Designing an antibody against an association-domain protein

How can antibody loops cover a surface that mixes broad aromatic rings with charged side chains? The rings offer nonpolar contact, while any charge buried beside them needs a partner. This is the problem posed by a Bacteroidota protein annotated as containing a calcium/calmodulin-dependent protein kinase II association domain.

Target sequence: MKHLFICSTLLFVLPMACRQADTQTQTATTTFDEGKETAAILQVIEGETKCFFDGNYDCWAKHWVHQPYAMQAWNNDDGTYDAAIGWEKINAQGKEWIEKYYKNGKNVVHPVVKREKPQVKFYGENVAYLLWKQYNANSAKTHYIISQETRLMEKHDGAWQIANVSAFWNAKSRVSVDSLNAILP

Starting antibody Fv, heavy and light variable domains: VH: QVQLVQSGSELKKPGASVKVSCKASGYDFEDGAINWVRQAPGQGLEWMGWIEVDSSEPTYAQGFTGRFVFSLDTSVSTAYLQISSLKAEDTAVYYCARTAARFYRPIEHPVGMDVWGQGTTVTVSS VL: DIQMTQSPSTLSASVGDRVTITCRASQSVFSWLAWYQQKPGKAPKLLIYKADTLQSGVPSRFSGSGSGTEFTLTISSLQPDDFATYYCQQYLSVSLTFGQGTKLEIK

All structures and binding outcomes here come from computer prediction, not experiment. Numbering is sequential along each chain. Antibody residues are marked heavy or light, and all others belong to the target.

At the start, the heavy CDR3 loop lies against Phe52, Phe53, Trp74, Trp97 and Trp169, while the light chain meets the helix bearing Glu96 and Lys100. Each trial is compared with the baseline, the best design so far.

What does light Phe30Asn/Ser93Leu do? It ranks far worse. Light Phe30 lay against Glu96 and Glu99, light Ser93 had no consistent partner, and the variant cannot be placed reliably. Losing the ring may remove useful cover from the helix, but either substitution could be responsible.

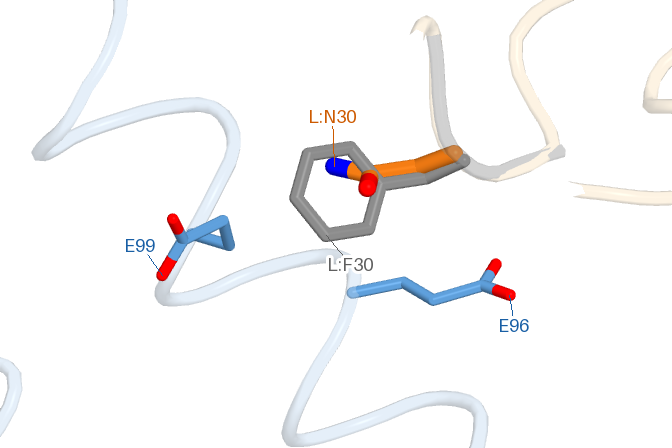
Light Phe30Asn laid onto the earlier pose near Glu96 and Glu99, with the old side chain gray, the new one orange and target residues blue. Dashes in these pictures mark polar contacts in a single prediction; the text counts only contacts that most of the models share.

How does heavy Ala100Arg fare? The modelled interaction gets weaker. Alanine had no lasting contact, and arginine reaches Asp77 to form a salt bridge. However, heavy Phe103 loses its packing against Trp74, so the new charge pair may come at the expense of the loop's fit.

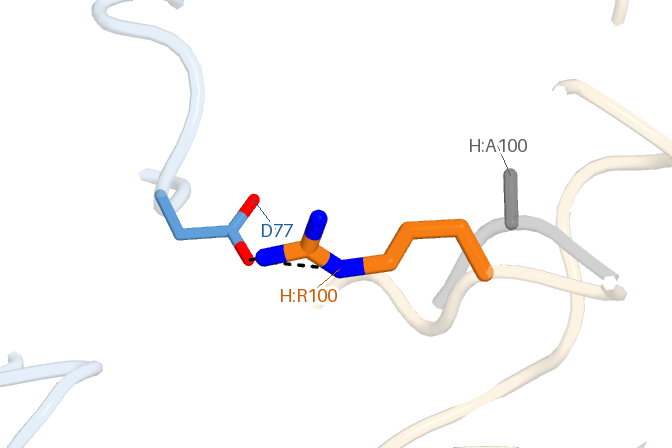
Heavy Ala100Arg with target Asp77.

What follows from heavy Glu30Asp/Arg105Trp? The pair is computed to be very unfavorable, and no dependable pose emerges. Heavy Glu30 formed a salt bridge with Arg174, and heavy Arg105 one with Glu48. Aspartate shortens the reach of the first and tryptophan removes the charge of the second, though their effects cannot be separated.

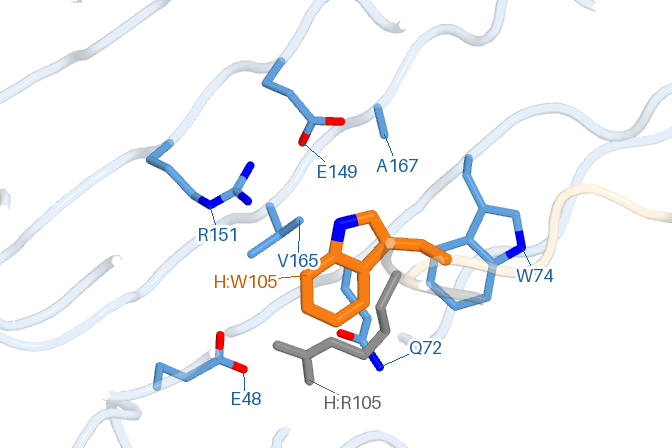
Heavy Arg105Trp among target residues including Glu48, Trp74 and Arg151.

What happens with heavy Tyr104Trp? It ranks worse. Tryptophan keeps tyrosine's contacts with Phe52, Trp74 and Trp97 and adds Gln93, but heavy Phe103 loses its packing on Trp74 and heavy Glu30 its bridge to Arg174. The larger ring probably displaces its neighbors.

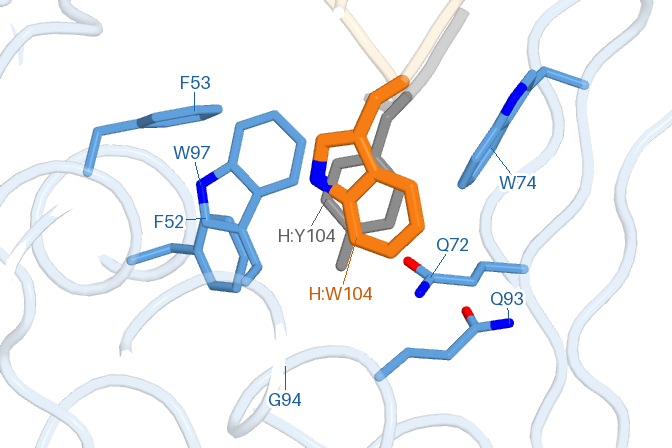
Heavy Tyr104Trp among target residues including Phe52, Trp74, Gln93 and Trp97.

How does heavy Arg102Lys/Phe103Met compare? Predicted binding is much weaker, with no trustworthy placement. Heavy Arg102 touched Asn76, paired with Asp78 and hydrogen-bonded to Thr80, while heavy Phe103 sat against Trp74, Asn76, Trp169 and Ala171. Lysine offers fewer hydrogen-bonding directions and methionine lacks a flat ring, so either could spoil the fit.

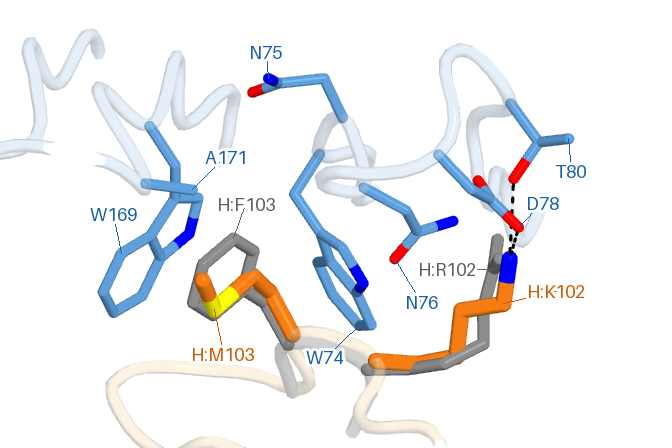
Heavy Arg102Lys/Phe103Met near target residues including Trp74, Asn76, Asp78 and Trp169.

What comes of heavy Glu108Asp with light Trp32Phe? This design ranks far below the baseline and has no convincing pose. Heavy Glu108 rested against Ile145, and light Trp32 against Trp97 and Lys100. Both replacements are smaller and might leave gaps, but neither can be singled out.

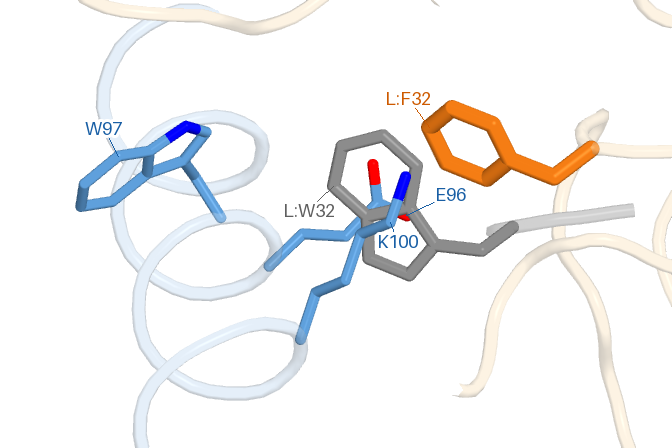
Light Trp32Phe with target Glu96, Trp97 and Lys100.

Where does heavy Phe103Tyr/Ile107Gly lead? The modelled interaction weakens sharply. The pose shifts, and heavy Tyr103 gives up the backbone hydrogen bonds to Trp74 and Asn76, bonding instead to His143 and lying against Asn138, Ile145 and Trp169. Heavy Gly107 makes only glancing contacts, where isoleucine had covered Phe53 and Pro111. Bridges to Asp78 and Arg174 also disappear, suggesting that the loop has lost its seating.

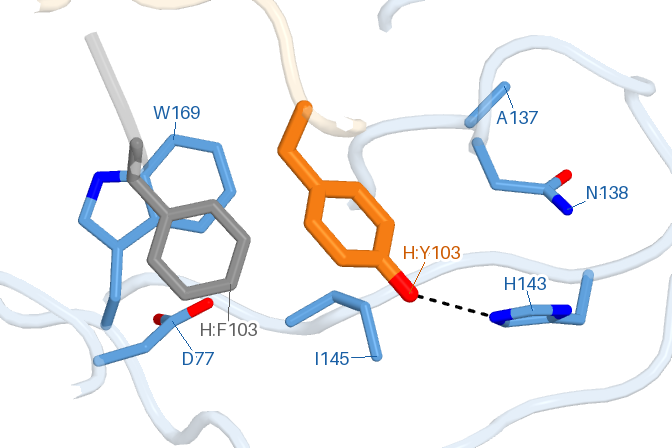
Heavy Phe103Tyr, with the old binder laid onto the new pose, near target residues including Asn138, His143, Ile145 and Trp169.

And heavy Phe103Tyr alone? It ranks far worse, and the antibody cannot be positioned with confidence. Tyrosine adds only a hydroxyl, which may be hard to accommodate where phenylalanine sat beside Trp169 and Ala171.

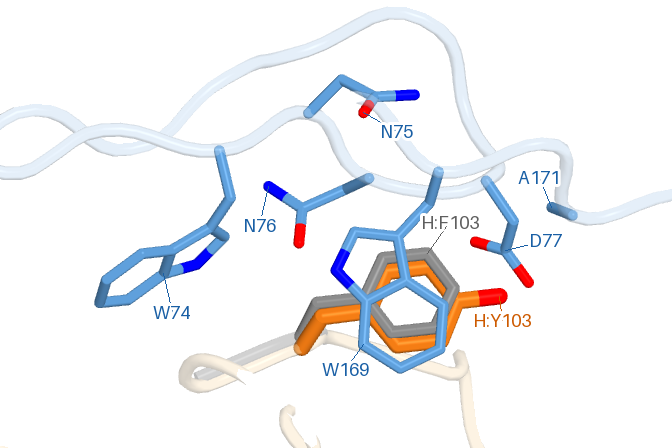
Heavy Phe103Tyr near target residues including Trp74, Asn76 and Trp169.

What does light Leu92Phe bring? The modelled interaction gets stronger, and this design becomes the baseline. Phenylalanine preserves leucine's packing and backbone hydrogen bond with Lys100, and trades contact with Asn104 for Glu99. A broad ring plausibly covers the aliphatic stems of these charged residues better.

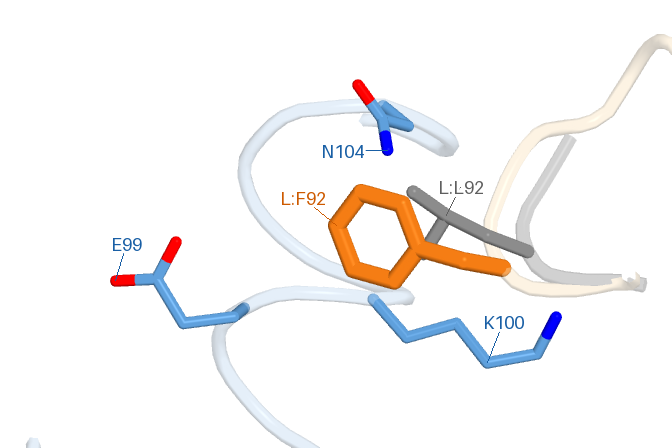
Light Leu92Phe with target Glu99, Lys100 and Asn104.

How does heavy Phe103Ala/Pro106Gly affect this baseline? The change is computed to be strongly unfavorable. Heavy Ala103 keeps just the backbone bond to Trp74, losing Asn76, Trp169 and Ala171. Heavy Gly106 merely grazes Trp169, whereas proline met Phe53, Pro111 and Val113. Neighbors find new contacts, but these apparently cannot replace the lost nonpolar surface and loop stiffness.

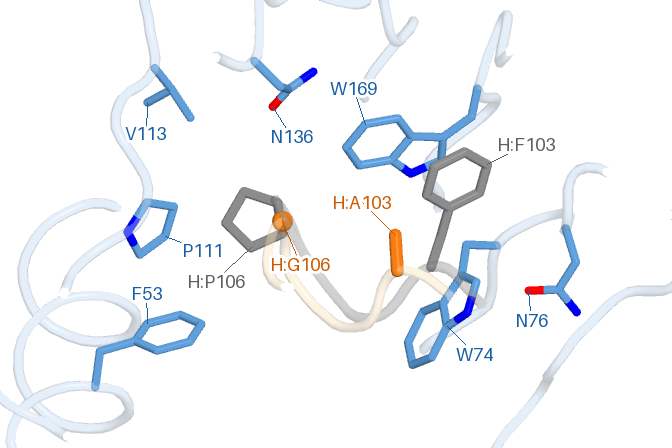
Heavy Phe103Ala/Pro106Gly among target residues including Phe53, Trp74, Pro111 and Trp169.

What about heavy Tyr104Trp/Arg105Tyr? The pair ranks worse. In a shifted pose, heavy Trp104 keeps Trp74 but exchanges Phe52 and Trp97 for Asp82. Heavy Tyr105 bonds to Thr49 and leans on Arg151, abandoning arginine's links to Glu48, Gln72 and Trp74. Heavy Phe103 also loses Asn76, so the bulkier rings seem to unseat the loop.

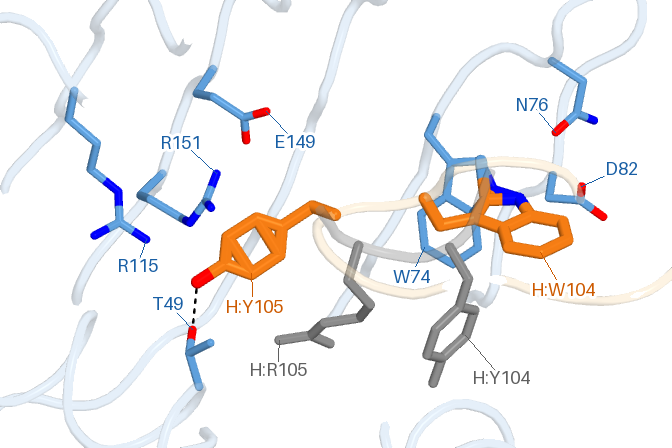
Heavy Tyr104Trp/Arg105Tyr near target residues including Thr49, Trp74, Asp82 and Arg151.

How does heavy Phe103Tyr behave with light Phe92 present? Predicted binding gets weaker. Tyrosine retains both backbone hydrogen bonds and all of phenylalanine's packing, and adds contact with Trp74. The contacts do not explain the result, although burying an unpartnered hydroxyl could be costly.

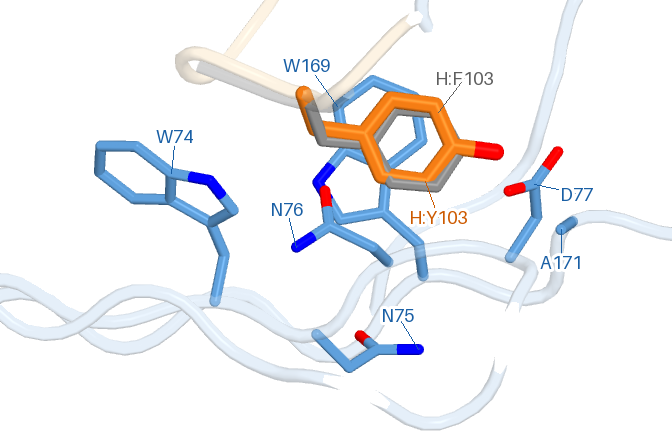
Heavy Phe103Tyr beside target residues including Trp74, Asn76, Trp169 and Ala171.

What results from heavy Ala100Arg/Ala101Leu? It ranks better, and both substitutions enter the baseline. Neither alanine had a regular partner. Heavy Arg100 now bridges to both Asp77 and Asp78, while heavy Leu101 just brushes Ser139. Heavy Glu30 and heavy Asp31 gain hydrogen bonds to Thr142 and Asn138, and heavy Asp54 loses one to Ser139. Since arginine alone ranked worse earlier, leucine or light Phe92 may help it settle against the acidic loop.

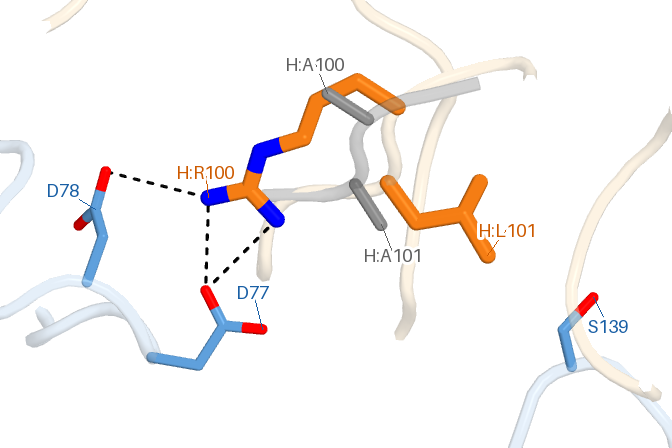
Heavy Ala100Arg/Ala101Leu with target Asp77, Asp78 and Ser139.

How does heavy Asp31Asn with light Trp32Phe turn out? The pair is computed to be favorable and is carried forward. Heavy Asn31 keeps aspartate's contacts with Asn138, Ser139 and Ala140 and adds a bond to the Ser139 backbone, perhaps because its amide can donate hydrogen bonds. Light Phe32 stays against Glu96 and Lys100 but loses Trp97 and tryptophan's bond to the Glu96 backbone. Heavy Phe103 gains Ile145, while heavy Glu30 releases Thr142 and Arg174. Neither substitution can claim the gain alone, but light Phe32 is evidently tolerated here.

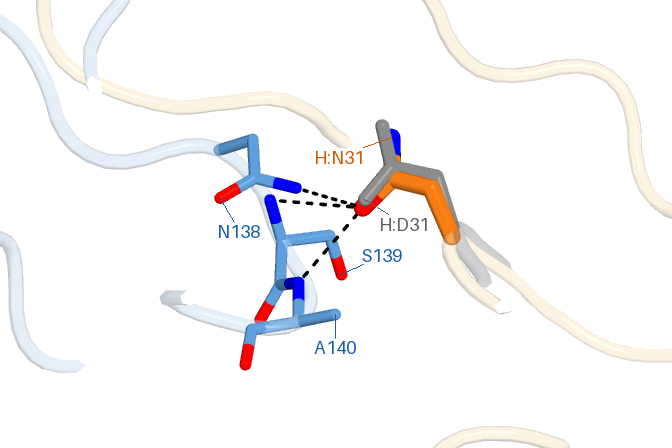
Heavy Asp31Asn with target Asn138, Ser139 and Ala140.

What is the effect of light Phe32Leu/Lys50Arg? The modelled interaction becomes far weaker. Light Leu32 still meets Glu96 and Lys100, and light Arg50 forms a salt bridge with Asp82, which lysine scarcely reached. Yet heavy Asn31 loses Asn138 and its Ser139 backbone bond, even as heavy Glu30 regains Arg174. The light-chain changes may tilt the antibody away from that loop.

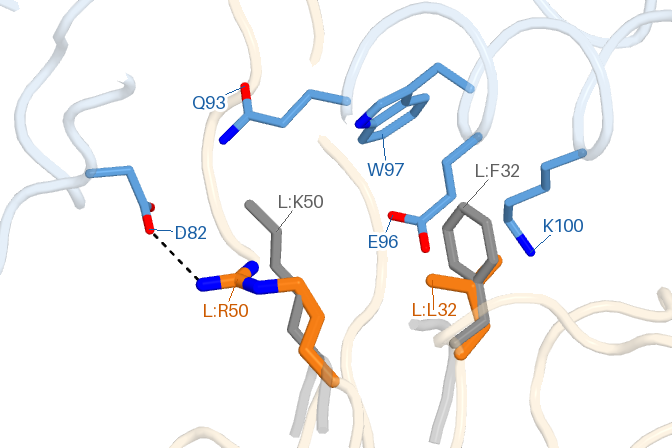
Light Phe32Leu/Lys50Arg near target residues including Asp82, Glu96 and Lys100.

What does light Phe30Arg do? It ranks worse. Arginine retains the ring's contacts with Glu96 and Glu99 and adds a salt bridge to Glu99. Other polar links form elsewhere, but heavy Asn31 again loses Asn138 and its Ser139 backbone bond. An exposed charge pair may be worth less than the arrangement it disturbs.

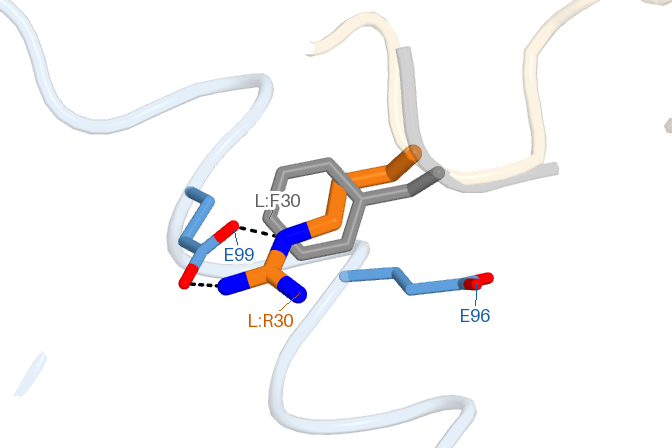
Light Phe30Arg with target Glu96 and Glu99.

The best design overall carries heavy Asp31Asn/Ala100Arg/Ala101Leu and light Trp32Phe/Leu92Phe. It ranks far better than the start, and its interface is predicted with confidence.

Final sequence: VH: QVQLVQSGSELKKPGASVKVSCKASGYDFENGAINWVRQAPGQGLEWMGWIEVDSSEPTYAQGFTGRFVFSLDTSVSTAYLQISSLKAEDTAVYYCARTRLRFYRPIEHPVGMDVWGQGTTVTVSS VL: DIQMTQSPSTLSASVGDRVTITCRASQSVFSFLAWYQQKPGKAPKLLIYKADTLQSGVPSRFSGSGSGTEFTLTISSLQPDDFATYYCQQYFSVSLTFGQGTKLEIK

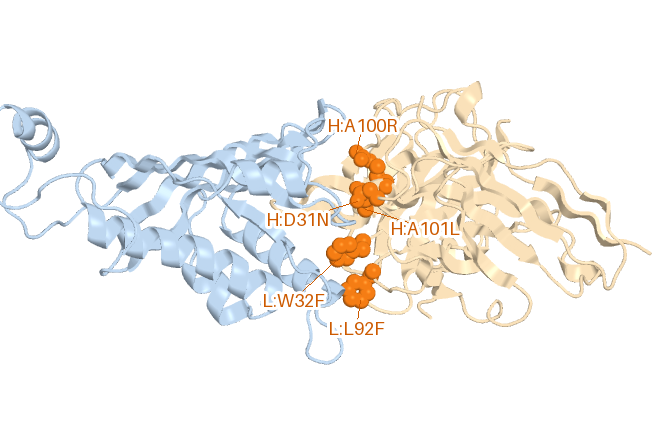
The whole final complex, with the target pale blue, the binder pale orange and side chains that differ from the start as orange spheres.

The predictions favor a closely fitted heavy CDR3. Phenylalanine suits heavy 103, beside Trp169 and with backbone bonds to Trp74 and Asn76, and tyrosine suits heavy 104, among Phe52, Trp74 and Trp97. Heavy Pro106 and heavy Ile107 supply nonpolar cover for Phe53 and Pro111, while arginines at heavy 102 and 105 meet Asp78, Asp82 and Glu48. These four were changed only in pairs, so their individual roles are less certain.

Around this core, the predictions favor phenylalanine at light 92 and light 30, against the Glu96 to Lys100 helix. With support only from combinations, they also favor heavy Arg100 with heavy Leu101 near Asp77 and Asp78, and heavy Asn31 on the Asn138 loop with an aromatic ring at light 32. They disfavor a hydroxyl at heavy 103, a larger ring at heavy 104, paired changes that put glycine in the loop's nonpolar stretch, and new salt bridges that come with the loss of established packing or hydrogen bonds.